# Tuning a minibinder against a HicB family protein

The target is a HicB family protein from Herbaspirillum, possibly a single domain of it: MSTTLGAIACKYQDATIKLTPVLRTDGKWTAFVHIDFPDRSTHEFGDFKPGNSKMEALQNAVTAAEQYVRERKKK

The starting design is a 92-residue minibinder: SLDNVVFPLDDAGMDSLRTVKAIIDKHQGKDGTIVDEKVFKRAVLDYLSSIKSKKLRSIVRTMFIVLLYQVFRENNGLSKKEAAKKARSFTQ

This is the structural model for those sequences.
């Protein structure tokens, strides 16, 4: 059994993005983002833009992850 | 299995993932279960039918199955087998 029930994984621009939803103690949802890059480097962040629902938080996390990958590729 | 799916997404796929999540979120009640299942199924099938690319449509169908599987496992307490069966039924 995966411990990441509700987690989403995708491969975008050769990066592997894993999103794990997190319920905060204040009842709001956020997500933990883990990104693996082709050069074996990784990046993790969380507690960005929380949402009132799990799916809203995951949607915000997808957008944040997409922006990070795009910005990294610019460099 | 549905627990370990990785979606291969280009920019259109990322846009579709956001749309899939928005459709599901619109039809989730406060307890996280799907409200008005017939209405929801119509919304799913309408969106799938609007996707002209067969490759993208297949990916989006899988997105719905994986995410609804998680909803039914987490919020409806269904077994892996039952959650998968129910999730697929919304995309057929």
């Amino acid at each position: 059994m995966s411990t990441t029930l509700g987690a989403i994984a995708c491969k975008y621009q050769d990066a592997t993005i894993k999103l794990t939803p997190v319920l905060r103690t204040d009842g709001k949802w956020t997500a933990f983002v883990h990104i693996d890059f082709p050069d074996r480097s990784t990046h993790e962040f969380g507690d960005f833009k929380p949402g009132n629902s799990k799916m809203e938080a995951l949607q915000n996390a997808v957008t944040a992850a997409e922006q990070y990958v795009r910005e990294r590729k610019k460099k | 299995s549905l627990d370990n799916v990785v979606f291969p997404l280009d920019d259109a796929g990322m846009d579709s993932l956001r749309t899939v999540k928005a459709i599901i979120d619109k039809h989730q009640g406060k307890d996280g279960t799907i409200v008005d299942e017939k209405v929801f199924k119509r919304a799913v099938l309408d969106y799938l039918s609007s996707i002209k690319s067969k490759k993208l449509r297949s990916i989006v169908r899988t997105m719905f199955i994986v995410l609804l599987y998680q909803v039914f496992r987490e919020n409806n307490g269904l077994s892996k087998k039952e959650a998968a069966k129910k999730a697929r039924s919304f995309t057929q």

The site has three parts. A target strand, Ile8 to Tyr12, pairs with the binder's N-terminal loop through backbone hydrogen bonds. A helical face, Lys54 to Arg70, meets binder helix 1, and the target loop around Leu5 and Gly6 meets binder helix 3.

Every structure and binding outcome here is computed, and nothing has been measured. Each mutant is built on and compared with the template, meaning the best design so far. Substitutions are always in the binder.

## p.Phe7Ala and p.Pro8Gly

In the binder's loop, Phe7 rests against target Ile8 and Cys10 while its backbone pairs with Ala9 and Lys11. Pro8 grazes target Lys11. Our calculations indicate that these substitutions strongly disfavor complex formation.

No reliable pose emerges. Removing the ring and adding a flexible glycine may loosen both packing and strand pairing.

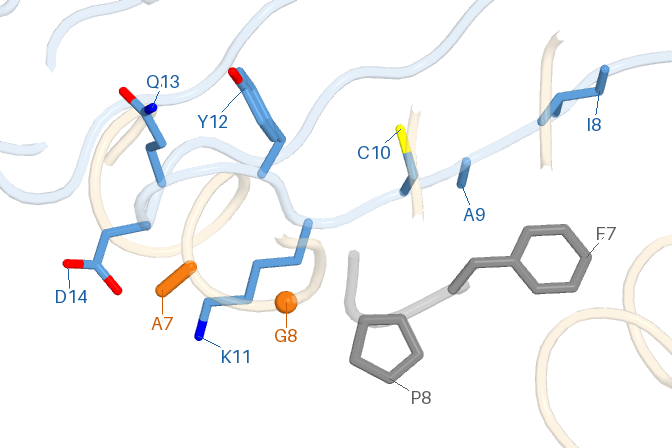
Substitutions p.Phe7Ala and p.Pro8Gly overlaid on the template's pose near target Ile8 to Lys11, with old side chains gray, new ones orange and target residues blue. Each close-up shows one of several predicted models, with close polar atoms joined by dashes; the discussion ignores those that don't recur across predictions.

## p.Arg18Ala and p.Glu74Lys

Arg18, on helix 1, forms a salt bridge with target Glu66 and a backbone hydrogen bond to Gln59. Glu74, on helix 3, touches target Leu5 and pairs with Lys54. Once both substitutions are introduced, the predicted interaction weakens sharply.

The binder cannot be placed with confidence. Neither salt bridge can form, and the new lysine may repel target Lys54.

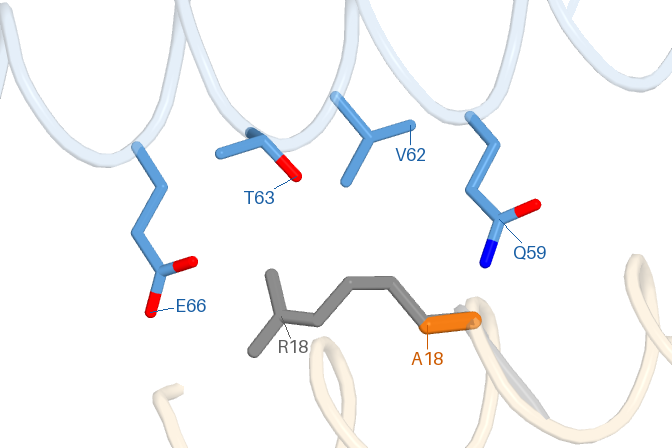
Substitution p.Arg18Ala overlaid on the template's pose, near target Gln59 and Glu66.

## p.Met14Asn and p.Gln70Tyr

Met14, on helix 1, lies against target Tyr12 and Glu66. Gln70, on helix 3, meets target Gly6 and hydrogen-bonds to the Ala7 backbone. The short version for this pair: much worse predicted binding.

There is no dependable complex to inspect. Asparagine is probably a poor packing replacement for methionine, and tyrosine may not fit glutamine's place beside the target loop.

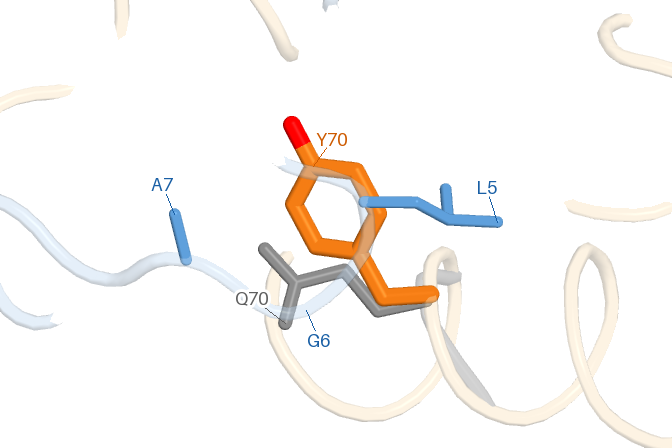
Substitution p.Gln70Tyr overlaid on the template's pose, beside target Leu5, Gly6 and Ala7.

## p.Leu17Met and p.Ala22Ser

Two changes are made to helix 1, where Leu17 contacts target Val62 and Ala22 brushes target Gln59. The predicted outcome for binding is an improvement, and this mutant becomes the template.

Met17 lightly touches target Ile8 and Val62, Ser22 still brushes Gln59, and binder Leu67 gains contact with target Met55. Flexible methionine may let the helices settle differently, though neither substitution is tested alone.

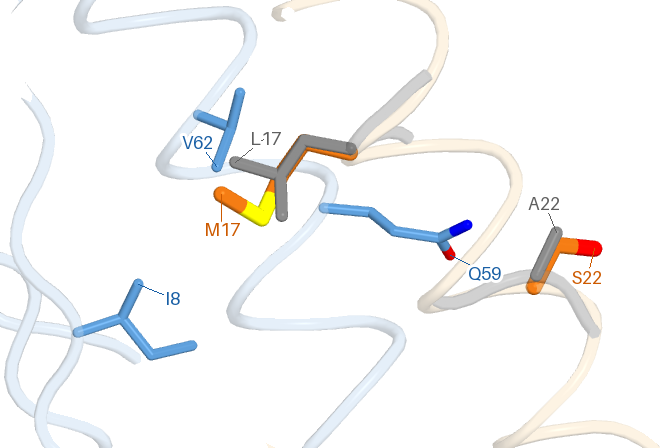
Substitutions p.Leu17Met and p.Ala22Ser with target Ile8, Gln59 and Val62.

## p.Val6Ser and p.Val71Ile

Loop residue Val6 covers target Ala9 and Cys10, while Val71 on helix 3 just reaches target Met55. Our calculations indicate that the pair heavily disfavors complex formation.

The binding pose becomes uncertain. Serine gives up nonpolar packing on the strand, a plausible cause, although the larger isoleucine could also crowd its neighbors.

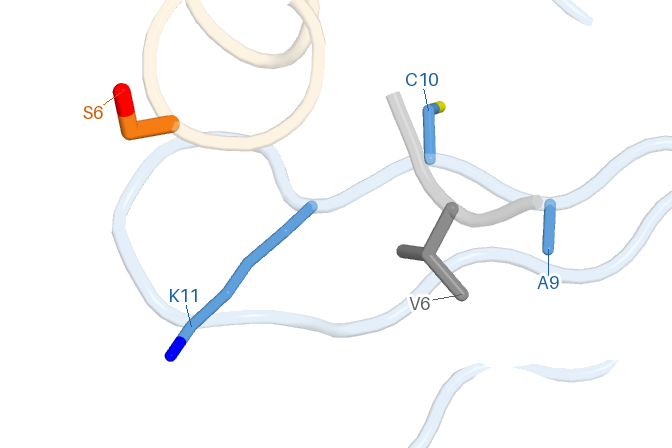
Substitution p.Val6Ser overlaid on the template's pose, by target Ala9, Cys10 and Lys11.

## p.Ser22Tyr and p.Ile24Leu

On helix 1, Ser22 skims target Gln59 and Ile24 leans on target Met55. With both replaced, the modelled interaction persists about unaltered, and the template stays.

Tyr22 and Leu24 make the same contacts as their predecessors. Position 22 seems peripheral enough to accept a ring, and leucine preserves the greasy surface at 24.

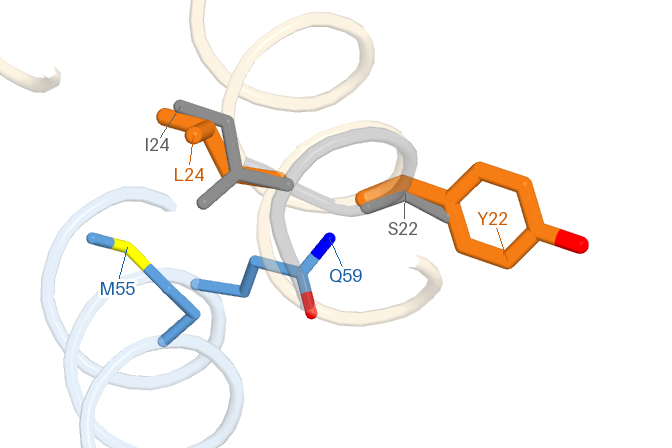
Substitutions p.Ile24Leu and p.Ser22Tyr with target Met55 and Gln59.

## p.Ser22Asn and p.Glu74Tyr

Ser22 has only its glancing contact with target Gln59, whereas Glu74 engages target Leu5 and Lys54. In short, expect far worse binding.

No trustworthy pose is found. Since position 22 has tolerated tyrosine, suspicion falls on losing the negative charge opposite target Lys54.

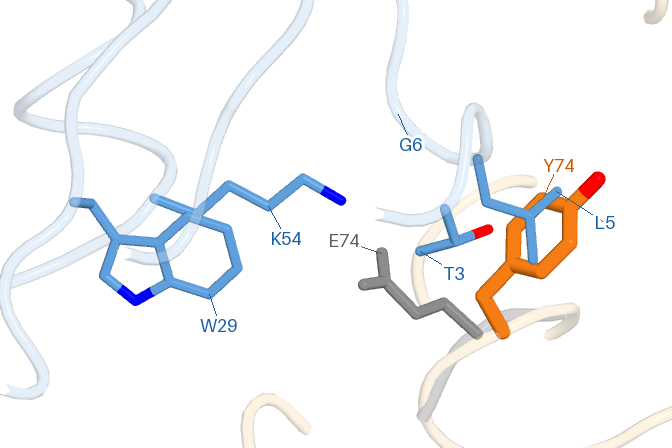
Substitution p.Glu74Tyr overlaid on the template's pose, near target Leu5, Trp29 and Lys54.

## p.Ser22Ile and p.Glu74Trp

The same positions change again: Ser22 beside target Gln59, and Glu74 beside target Leu5 and Lys54. The computed outcome for binding is a steep decline.

The complex is again unresolved. Lysine, tyrosine and tryptophan at 74 all accompany large losses, which suggests that the carboxylate matters, though each comes with a second substitution.

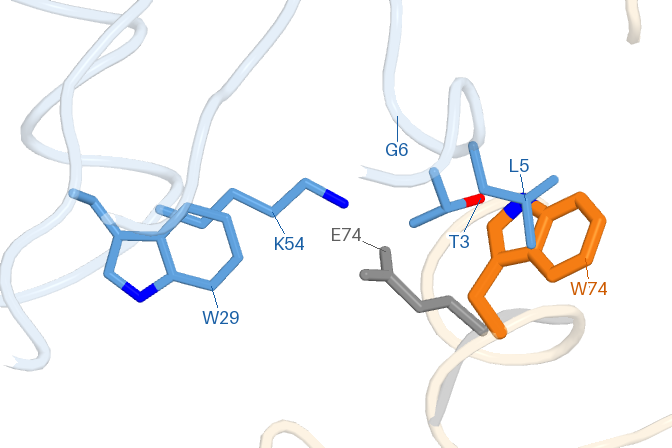
Substitution p.Glu74Trp overlaid on the template's pose, near target Leu5, Trp29 and Lys54.

## p.Leu9Phe and p.Arg18Gln

Loop residue Leu9 sits on target Cys10 and pairs with the Lys11 backbone. In this template, Arg18 bonds to target Gln59, Thr63 and Glu66. Our calculations indicate that this mutant strongly disfavors complex formation.

It has no convincing pose. Neutral glutamine cannot keep the salt bridge, and phenylalanine may be too bulky for the strand pairing.

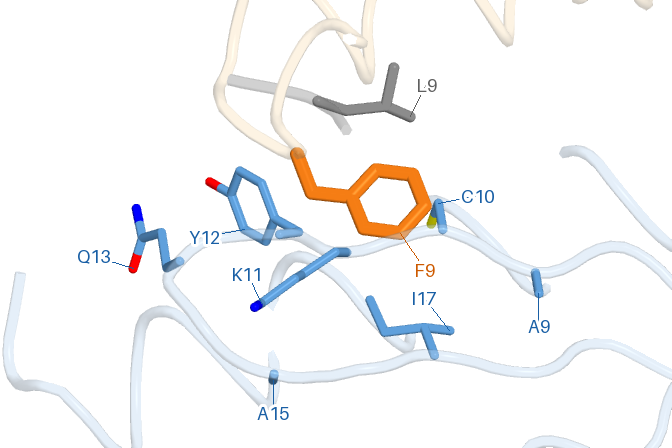
Substitution p.Leu9Phe overlaid on the template's pose, by target Cys10, Lys11 and Tyr12.

## p.Phe7Tyr and p.Arg18Asn

Phe7 lies against target Ile8 and Cys10, and Arg18 spans target Gln59, Thr63 and Glu66. Once these substitutions are introduced, the predicted interaction weakens greatly.

The contacts cannot be read reliably. Tyrosine may push a hydroxyl into a nonpolar patch, while asparagine lacks arginine's reach and charge.

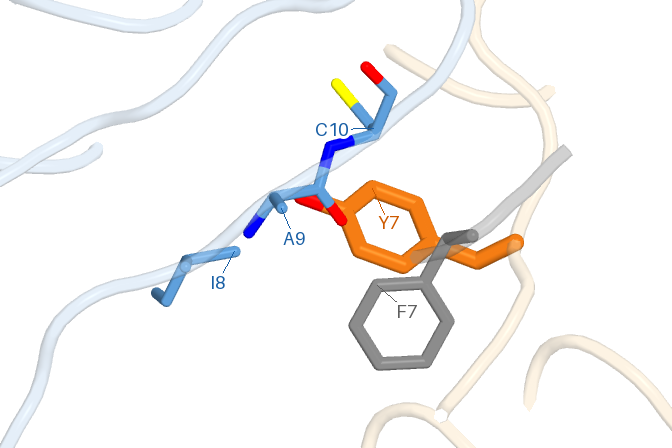
Substitution p.Phe7Tyr overlaid on the template's pose, against target Ile8, Ala9 and Cys10.

## p.Asp3Glu and p.Lys21Ala

Asp3, in the loop, has no steady partner. Lys21, on helix 1, lies across target Met55, Leu58 and Gln59. The short version: much better predicted binding. Both substitutions join the template.

Glu3 makes a backbone hydrogen bond to target Thr3, and Ala21 keeps contact with target Met55 and Gln59. Binder Met14 and Arg18 now reach target Val62, and Arg18 trades its hydrogen bond to Gln59 for packing. Taking a charge off a largely nonpolar patch may help helix 1 settle, but Glu3 could share the credit.

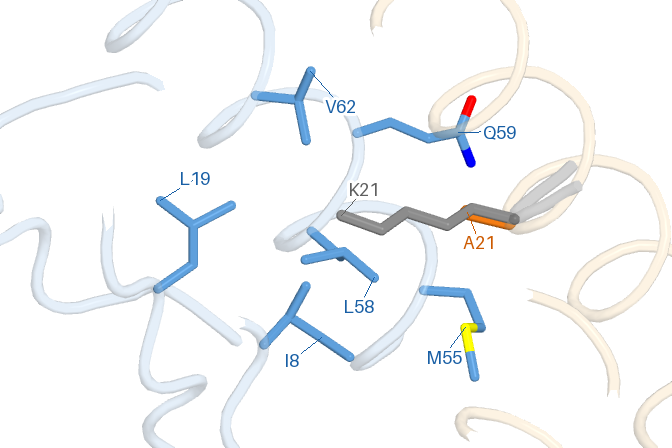
Substitution p.Lys21Ala with target Met55, Leu58, Gln59 and Val62.

## p.Asp10Met and p.Gln70Tyr

Changes are made at Asp10, which grazes target Tyr12 from the loop, and Gln70, which now hydrogen-bonds to target Lys54 as well as Ala7. The predicted outcome for binding is a large decline.

Met10 remains marginal. Tyr70 bonds to the target's Thr4 backbone and presses against Thr4, Leu5 and Ile8. These new contacts apparently cannot replace glutamine's hydrogen bonds.

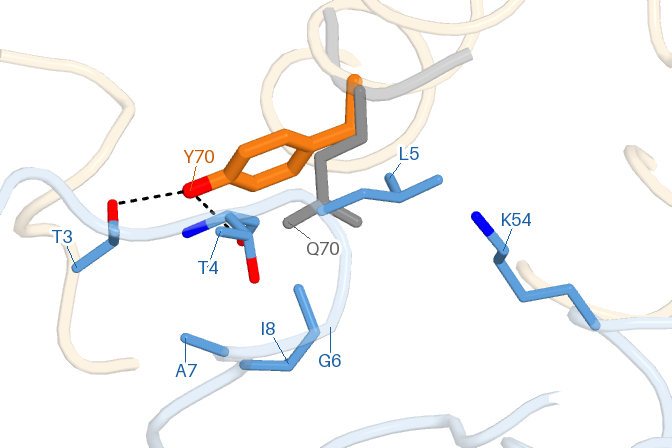
Substitution p.Gln70Tyr with target Thr4, Leu5, Ala7, Ile8 and Lys54.

## p.Asp11Glu and p.Val66Ile

Asp11, on helix 1, hydrogen-bonds to target Tyr12 and forms a salt bridge with Arg70, close to the like-charged Glu66. Binder Val66, on helix 3, skims target Ile8. Our calculations indicate that the pair is roughly neutral toward complex formation, so neither is kept.

Glu11 bonds to target Tyr12 and Gln13, losing both the salt bridge and the nearby repulsion, effects that may cancel. Ile66 stays marginal, and binder Met14 gains contact with target Cys10.

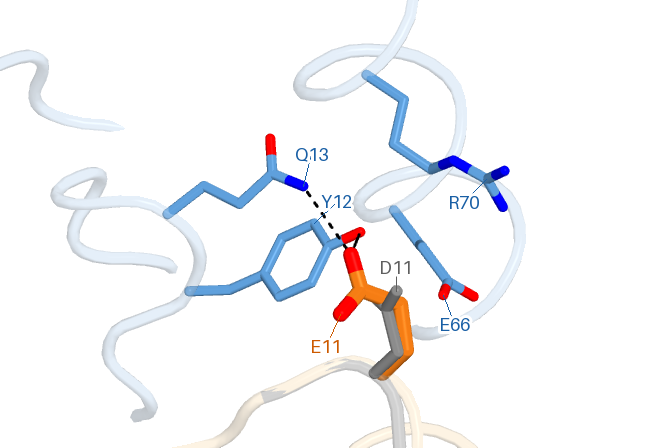
Substitution p.Asp11Glu with target Tyr12, Gln13, Glu66 and Arg70.

## p.Leu9Tyr and p.Gln70Thr

Leu9 holds target Cys10 and the Lys11 backbone, while Gln70 links target Ala7 and Lys54. With both replaced, the modelled interaction weakens severely.

Tyr9 still touches target Cys10 but loses the backbone pairing, and Thr70 only brushes target Lys54 and Met55. Binder Met17, Leu67 and Glu74 also lose contacts. The ring probably displaces the loop, and threonine looks too short to bridge glutamine's partners.

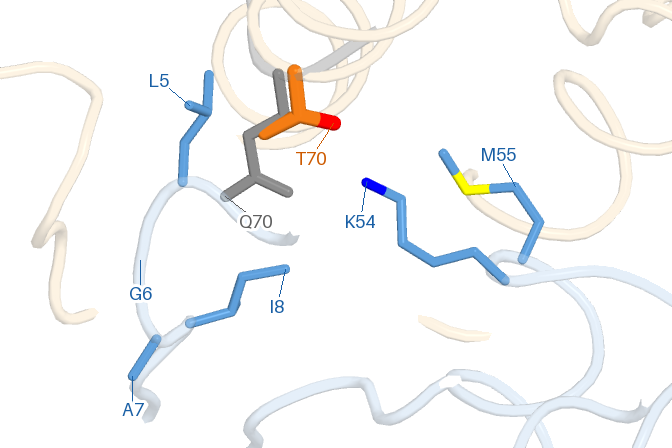
Substitution p.Gln70Thr with target Gly6, Ala7, Lys54 and Met55.

## p.Ala21Leu and p.Val66Phe

Ala21 contacts target Met55 and Gln59, and Val66 just reaches target Ile8. In short, expect little change in binding. The template stays.

Leu21 meets target Ile8, Leu58 and Gln59, while binder Arg18 and Leu67 give up some packing. Phe66 only grazes target Ala7 and Ile8. Because leucine fits, any earlier penalty from Lys21 probably reflects charge more than size.

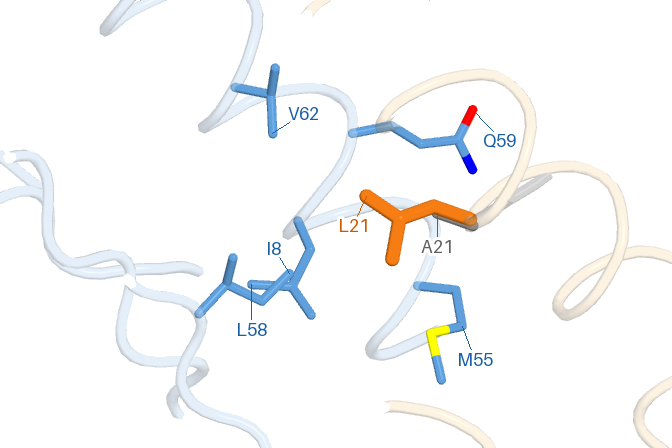
Substitution p.Ala21Leu with target Ile8, Met55, Leu58 and Gln59.

## p.Phe7Glu and p.Asp25Arg

Changes are made at Phe7, on the target strand, and at Asp25 on helix 1, which bonds to target Ser53 and touches Met55 near Glu56. The computed outcome for binding is a sharp decline.

Glu7 loses the packing and backbone pairing, merely brushing target Lys11. Arg25 lies against target Met55 and Glu56 but forms no salt bridge and drops the Ser53 bond. A charge on the strand's nonpolar patch seems the likelier problem.

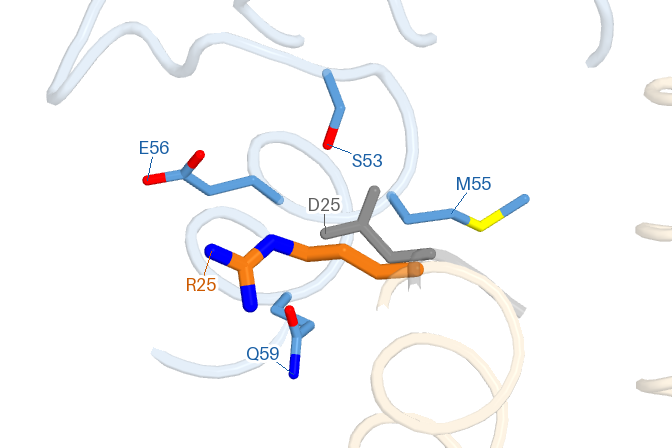
Substitution p.Asp25Arg with target Ser53, Met55 and Glu56.

## p.Asp11Tyr and p.Arg18Ser

Asp11 pairs with target Arg70 and Tyr12. Arg18 pairs with target Glu66, bonds to Thr63 and lies along Gln59 and Val62. Our calculations indicate that replacing both disfavors complex formation.

Both new side chains make only faint contacts, and both salt bridges disappear, which probably explains the loss. The pose survives, so this template can apparently dock without Arg18.

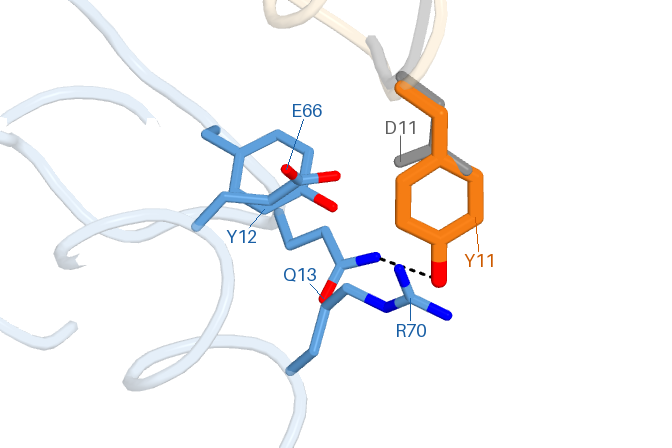
Substitution p.Asp11Tyr with target Tyr12, Glu66 and Arg70.

## p.Asp11Gln and p.Met17Lys

Asp11 engages target Tyr12 and Arg70, and Met17 now rests on target Ile8. Once these substitutions are introduced, the predicted interaction weakens drastically.

No credible pose remains. Glu11 sheds the Arg70 salt bridge at little apparent cost, so burying lysine among nonpolar residues is the more plausible cause.

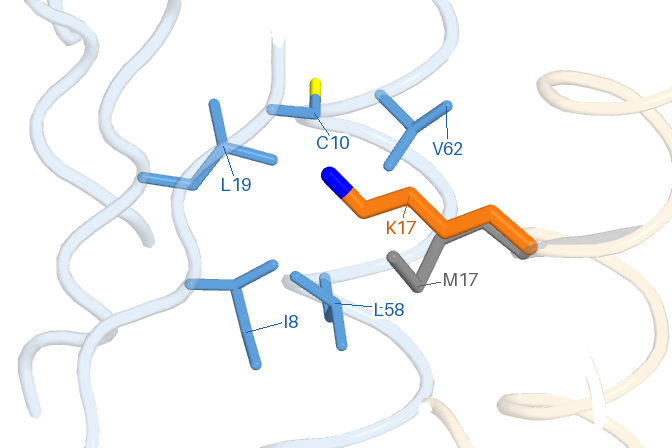
Substitution p.Met17Lys overlaid on the template's pose, among target Ile8, Leu58 and Val62.

## p.Asn4His and p.Tyr69Phe

Loop residue Asn4 grazes target Thr3, and Tyr69 on helix 3 leans on target Leu5. The short version: essentially no change in predicted binding, and the template stays.

Neither His4 nor Phe69 keeps a steady target contact, suggesting that these edge interactions contribute little.

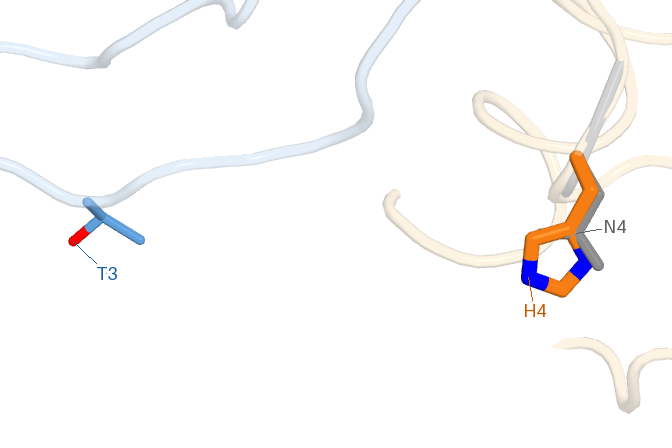
Substitution p.Asn4His with target Thr3.

## The final design

The best design carries p.Asp3Glu, p.Leu17Met, p.Lys21Ala and p.Ala22Ser, and is predicted to bind far better than the start, with a confidently modelled interface.

Its sequence is: SLENVVFPLDDAGMDSMRTVASIIDKHQGKDGTIVDEKVFKRAVLDYLSSIKSKKLRSIVRTMFIVLLYQVFRENNGLSKKEAAKKARSFTQ

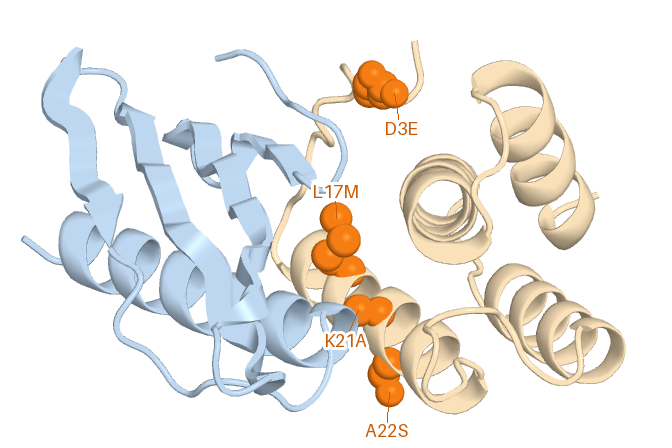
The final complex, with the target pale blue, the binder pale orange and side chains that differ from the start as orange spheres.

## What this target wants from a binder

Because the substitutions come in pairs, preferences at single positions are inferences. Along the target strand, the predictions favor backbone pairing supported by nonpolar binder residues Val6, Phe7 and Leu9. Mutants with polar groups at 6 or 7, alanine at 7 or rings at 9 fare badly.

Against the target helix, they favor methionine at binder positions 14 and 17, alanine or leucine at 21, and isoleucine or leucine at 24, with lysine kept out of 17 and 21. Around that patch, they favor Arg18 facing target Glu66 and an acidic residue at 11 bonding to target Tyr12.

On helix 3, they favor Gln70 and Glu74, which together hold the target's loop backbone and Lys54. They disfavor aromatic residues at either position, a short side chain at 70 and a positive charge at 74. Binder positions 4, 22, 66 and 69 appear to leave the most room for variation.